Minibinder design against Bacillales molybdopterin-guanine dinucleotide biosynthesis protein B

The binder covers a surface of this protein formed by the N-terminus, a helix bearing several glutamates, the largely hydrophobic loop after it, and parts of neighbouring loops.

Target sequence: MKCLQIVGYKNSGKTTLINKLIKVCHDNQLTVSTIKHHGHGVEDISMDHKEVDSLSFIKNGAQESIVLGKQLMERVTKVDKSLEQIIAEDLSVIPDILLIEGFKHEQYPKVLLTKEADTLEKELENVIYSLNAFDIEENKIFIKWFQNWLEKE

Starting binder, 92 residues: NLKERRLIRFFRGYMNFLRFYVKRHGGGKKIKNEKFKEIFKKLVKKFIRHLKLRMRRDGIRAPEQIEELIRFMRKNFDEEDFRELERRLRRR

Here is the predicted structure of the unmutated complex.
Amino acid sequence: MKCLQIVGYKNSGKTTLINKLIKVCHDNQLTVSTIKHHGHGVEDISMDHKEVDSLSFIKNGAQESIVLGKQLMERVTKVDKSLEQIIAEDLSVIPDILLIEGFKHEQYPKVLLTKEADTLEKELENVIYSLNAFDIEENKIFIKWFQNWLEKE
Amino acid sequence: NLKERRLIRFFRGYMNFLRFYVKRHGGGKKIKNEKFKEIFKKLVKKFIRHLKLRMRRDGIRAPEQIEELIRFMRKNFDEEDFRELERRLRRR
């Protein structure tokens, strides 16, 4: 299982880039899972149609709520776990690739998304690539780098 | 054969992840912190389970990979935990 963190300021393009990387992994017949830190102390995620009831049940004291669709399952549960506890306990599979959005102070290899000169890089450990995700040429070069990174041990 | 290559890639990828975990929390030695040891043991148990499922599904024995995992477990766990994990790996 190869781990890569995608880190950067709010609206630096993390989610858009992660979706591209998932597609690259899929096109290379690699399985991928994602973990995201929604870490501003807000228990409530912005809700759309079907998830409203599950979050309502949790707010009213349920420990866990499961929604089962035709091909998908959503589980909402009260937890207090570290990233490493989630990897050990809550990943139901072992993917080829684990993409981690945020958790900037974790020590996995990470890609830093910048809007400006890389002052944040000095505060982080194990930054292996840095780019402006909105720059078309930097993005293109990064995708080539990522394809080579998938082949490394 | 394609199934064997996929198994070896799976094995190598997770072994590298486990080695990274031990280096991060053990500094080249056995992990001493009880919380990180507990997590590490869970990671290894999960690996054993998924490795064995893949070997059975695909009809692959993988003796070199099994021996490598045993050596890794012997190096990184105390005797009691090593014996439990080795038993899990060898059990049918």

At the start, the binder's first helix lies across target M1, C3, E84 and Y108, while its second follows the target from E84 to I94. All structures and outcomes here are computed, with each change judged from a prediction of the complex and nothing measured. Changes are always in the binder, and each mutant is made from and compared with the best design so far.

1. I39N decreases predicted affinity. In the second helix, isoleucine rests against target E84 and Q85, whereas asparagine only grazes these and their neighbours. Binder H25 also loses its packing against E84. Although this patch is polar, it probably favors a side chain that can cover the carbon portions of its residues. I39 stays.

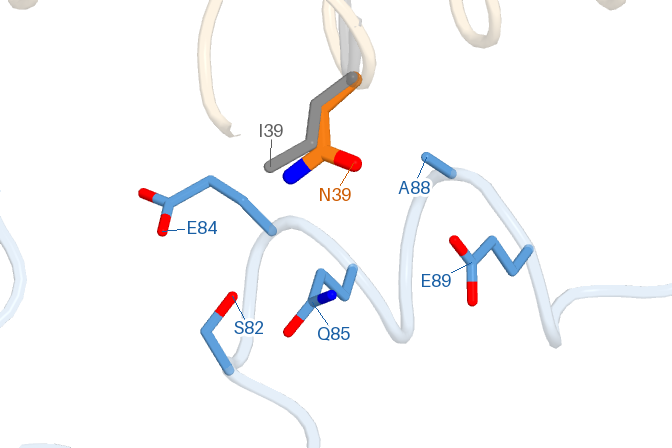
I39N near target E84, Q85, A88 and E89, with the old side chain gray, the new one orange and target residues blue. Throughout, dashed lines are the polar contacts of just the one model drawn; the text counts only contacts that most of the models share.

2. R24N leaves predicted affinity about the same. This first-helix position keeps its contact with target Q107 but gives up a salt bridge to target E84. The bridge seems to add little here, perhaps because water competes for both charges. R24 is retained.

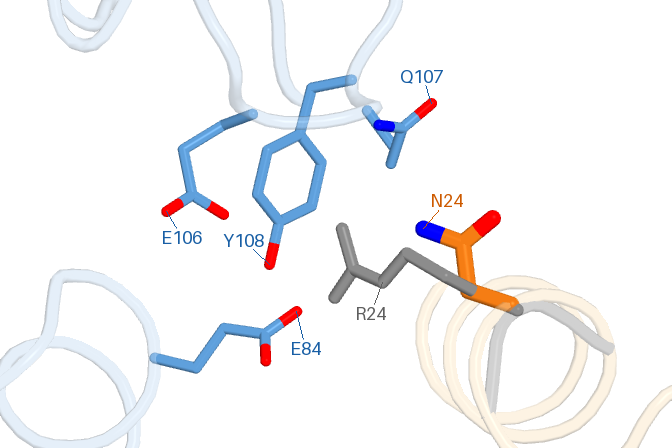
R24N beside target E84, E106, Q107 and Y108.

3. With G13N, predicted affinity increases. Glycine in the first helix makes a backbone hydrogen bond to target M1, while asparagine lays a side chain against M1 and K2. Binder R9 also gains a hydrogen bond to the backbone of target L150, and binder F20 reaches target Q107. Fuller coverage of the N-terminus may explain the gain, and this becomes the best design so far.

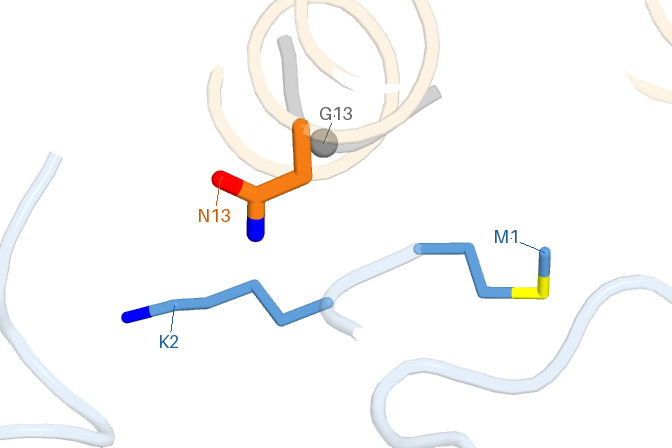
G13N next to target M1 and K2.

4. H50I has no clear effect on predicted affinity. Histidine in the second helix touches target V93 and I94, and isoleucine touches only I94, while binder K46 adds a hydrogen bond to the backbone of target A88. Greater hydrophobicity alone appears insufficient at this position, and H50 remains.

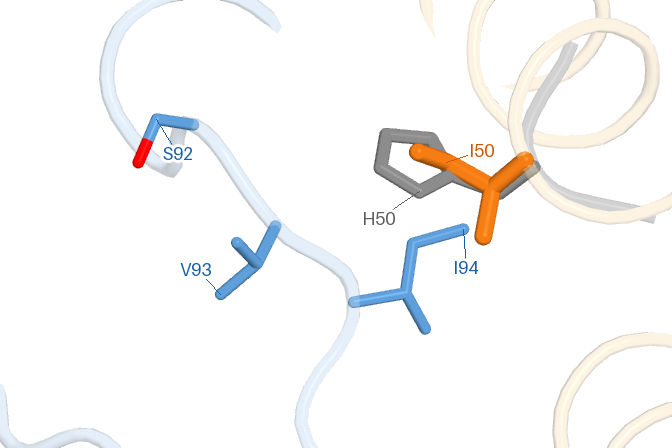
H50I against target S92, V93 and I94.

5. Y14T increases predicted affinity. The first-helix tyrosine leans against target M1 and I94, whereas the much smaller threonine hydrogen-bonds to the M1 backbone. Binder R6 now meets target Q29, and binder K46 and H50 bond to the backbone at target A88 and S92. In exchange, the binder's R9, N13 and R24 lose their contacts with target L150, M1 and Q107, respectively. A small hydroxyl-bearing residue may let the helices settle more favorably. T14 is carried forward with N13.

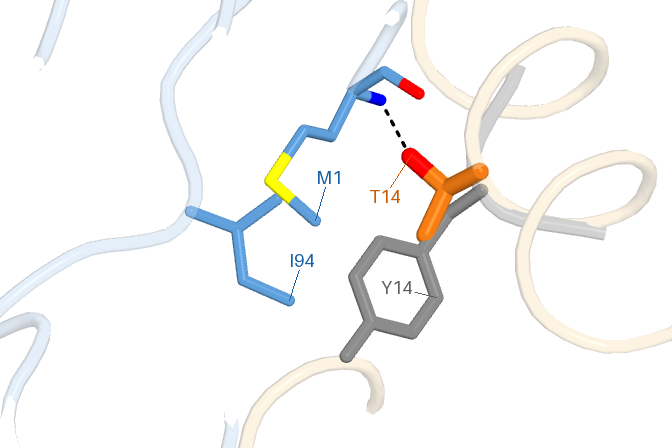
Y14T with target M1 and I94.

6. Predicted affinity holds roughly steady with H50Q. Glutamine preserves the packing against target V93 and I94, and its backbone hydrogen bond goes to I94 where histidine's goes to S92. This looks like an even trade, and H50 is kept.

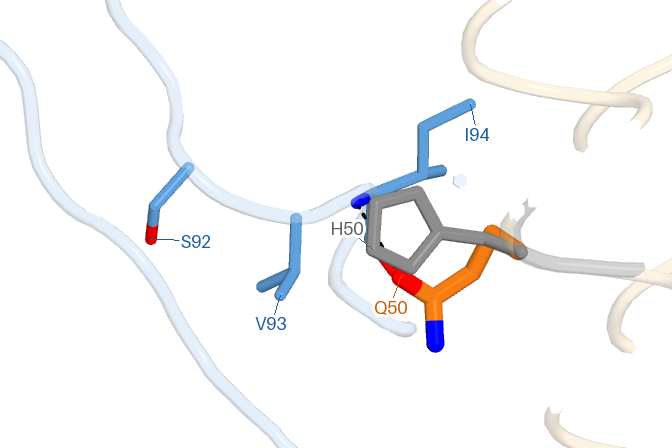
H50Q along target S92, V93 and I94.

7. Together, I39Y, L43F and H50Q make little difference to predicted affinity. All three lie in the second helix. Y39 hydrogen-bonds to target E84 and extends its packing to A88 and E89. F43 keeps target A88 and exchanges I87 for M1 and I94, while Q50 behaves as before. Binder Y21 and F36 gain contacts with target Y108 and E84, but binder K46 loses backbone bonds to target I87 and A88, and binder R54 loses its bond to I94. Gains and losses may cancel, and the combination is set aside.

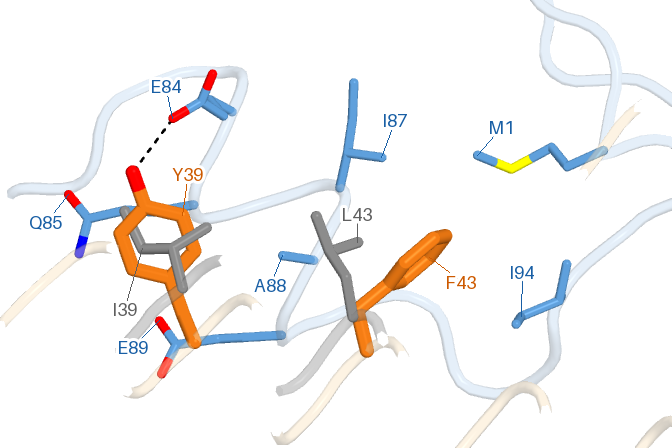
I39Y and L43F among target M1, E84, I87, A88, E89 and I94.

8. The combination H50Y, D58N and R71E leaves predicted affinity essentially unchanged. Tyrosine reproduces histidine's backbone bond to target S92 and its packing against V93 and I94. Positions 58 and 71, in the second and third helices, make no lasting contact with the target before or after, so the interface changes little. None of these is kept.

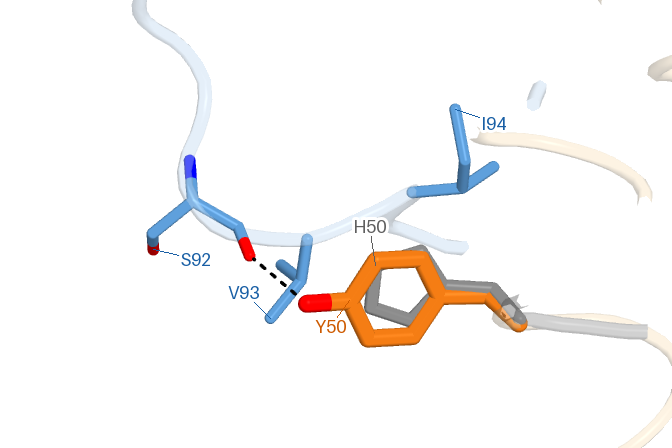
H50Y beside target S92, V93 and I94.

9. Y21I is about neutral for predicted affinity. The first-helix tyrosine rests against target E84, while isoleucine only brushes E84 and Y108, and binder L43 loses contact with target I87. The aromatic ring seems dispensable, but removing it brings no evident benefit, so Y21 stays for now.

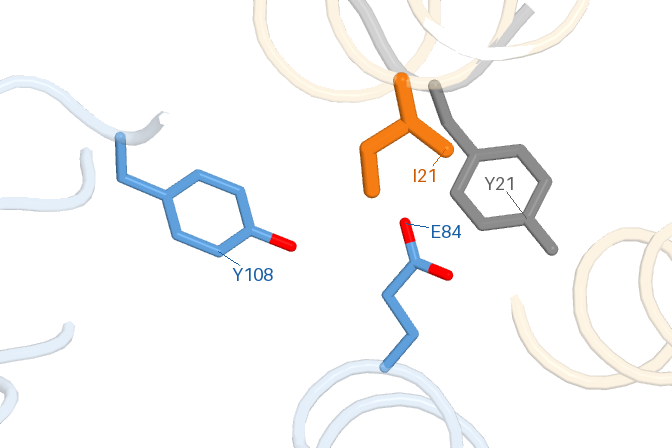
Y21I near target E84 and Y108.

10. Predicted affinity decreases with L43Q. Leucine covers target I87 and A88, whereas glutamine touches only A88. Binder I39 also loses target E84, though binder R24 regains target Q107. A polar amide is probably a poor match for this nonpolar part of the target helix, and L43 is retained.

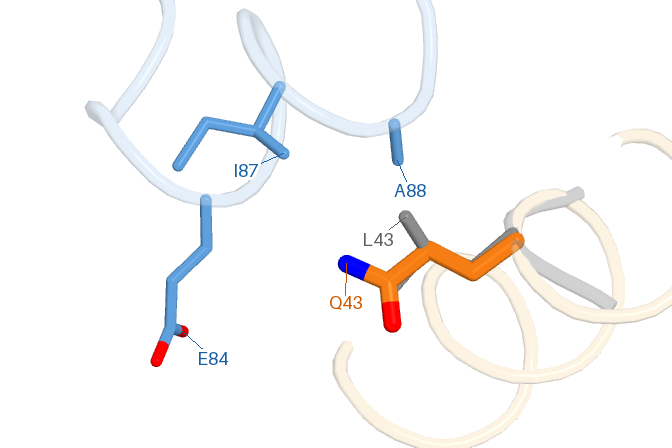
L43Q by target E84, I87 and A88.

11. Combining Y21I, I39Y and H50F increases predicted affinity. I21 sits against target E84 and Y108, and Y39 hydrogen-bonds to E84 while covering E84, Q85, A88 and E89. F50 lies across target S92, V93 and I94 without histidine's hydrogen bond. Binder R9 gains contact with target E151, while binder L43 loses I87, and binder K46 and R54 lose backbone bonds to I87 and I94. Broader packing may be responsible, but no single change can take the credit: Y21I alone is neutral, I39Y otherwise appears only in a neutral combination, and H50F is not tested alone. All three enter the best design so far.

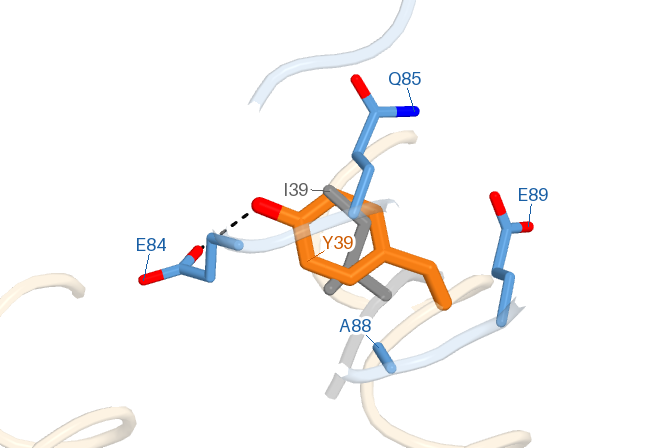
I39Y against target E84, Q85, A88 and E89.

12. K46T decreases predicted affinity. From the second helix, lysine hydrogen-bonds to the backbone of target A88 and L91 and lies against I94. Threonine keeps only the I94 contact, presumably because it is too short to reach the backbone carbonyls near the end of the target helix. K46 stays.

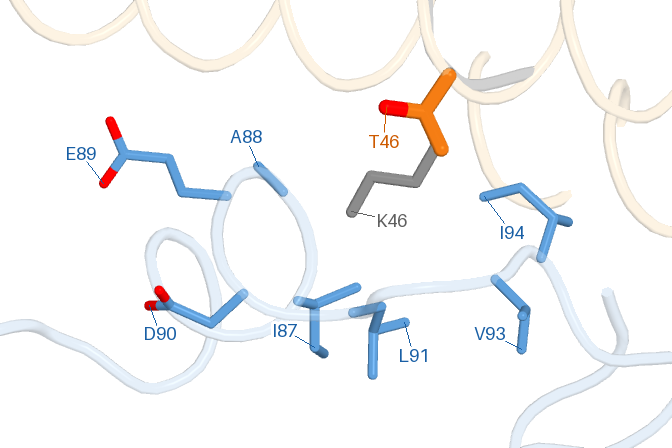
K46T near target I87, A88, L91 and I94.

13. L43F by itself leaves predicted affinity much as it is. Phenylalanine keeps leucine's contact with target A88 and adds M1 and I94, while binder I21 loses target Y108. Taken with L43Q, this suggests that nonpolar character matters more here than extra size. Leucine is kept.

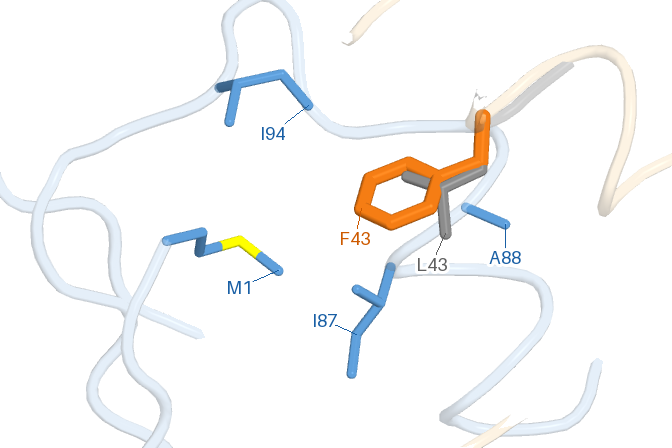
L43F among target M1, I87, A88 and I94.

14. F50Y produces no appreciable shift in predicted affinity. Tyrosine still covers target V93 and I94, and replaces packing against S92 with a hydrogen bond to its backbone. The two rings seem interchangeable here, and F50 remains.

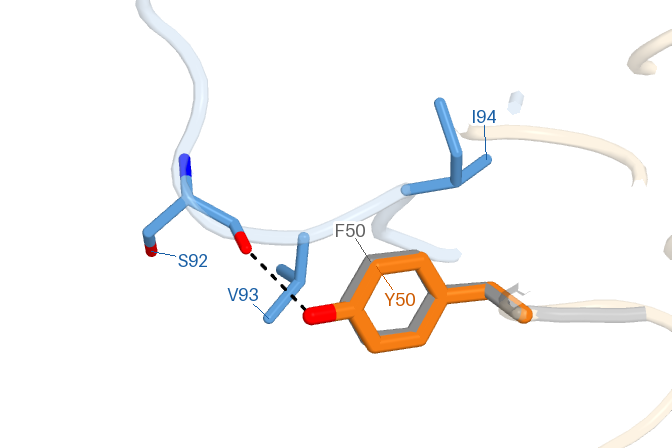
F50Y alongside target S92, V93 and I94.

15. With K46F, predicted affinity decreases sharply. The ring contacts target L91, V93 and I94 but cannot make lysine's backbone bonds to A88 and L91. Binder F36 and F47 gain contacts with target E84 and I94, while binder F50 loses target S92 and binder R54 loses a hydrogen bond to target T31. As with threonine, the missing lysine bonds are the likely cost, and the bulky ring may also disturb its neighbours. The change is discarded.

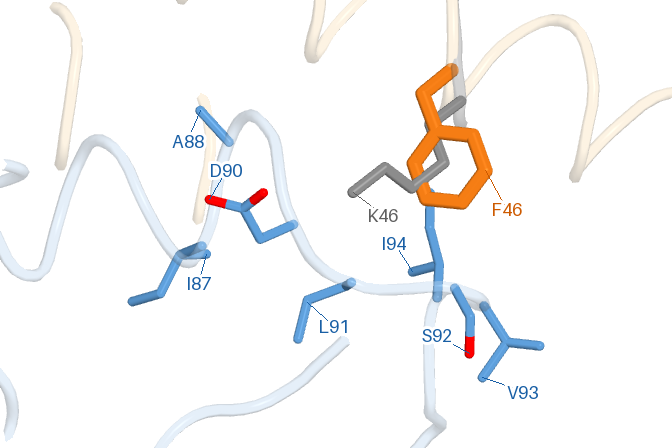
K46F near target A88, L91, S92, V93 and I94.

The best design overall is mutant 11, carrying G13N, Y14T, Y21I, I39Y and H50F. Its predicted affinity is far higher than that of the starting binder, and its interface is modelled with confidence.

Final binder: NLKERRLIRFFRNTMNFLRFIVKRHGGGKKIKNEKFKEYFKKLVKKFIRFLKLRMRRDGIRAPEQIEELIRFMRKNFDEEDFRELERRLRRR

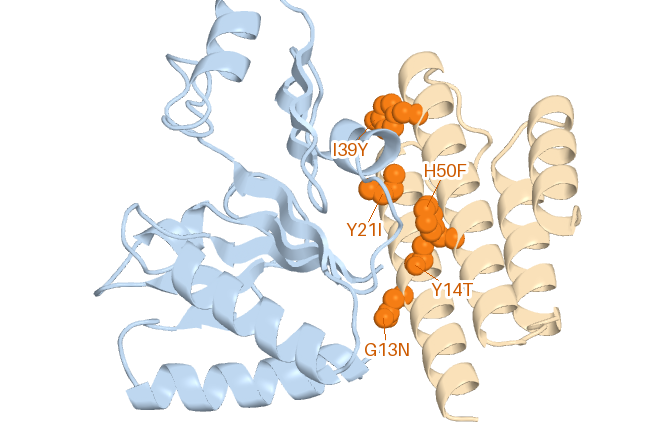
The whole final complex, with the target pale blue, the binder pale orange and side chains that differ from the start as orange spheres.

For this target, the predictions favor small polar side chains at the N-terminus, with binder N13 against target K2 and T14 bonded to the M1 backbone. They also favor lysine at binder position 46, long enough to donate hydrogen bonds to the backbone of target A88 and L91. Along the target helix, position 39 suits isoleucine or, in the final combination, tyrosine, and position 43 suits leucine or phenylalanine. Binder F10, F17 and F20 provide aromatic packing against target I94, M1 and Y108, respectively, though their importance is untested.

Binder positions 21, 24 and 50 are more tolerant, with the final design using isoleucine, arginine and phenylalanine. The predictions argue against polar amides at 39 and 43, and most strongly against trading the lysine at 46 for an aromatic ring, even though the target loop beside it is hydrophobic.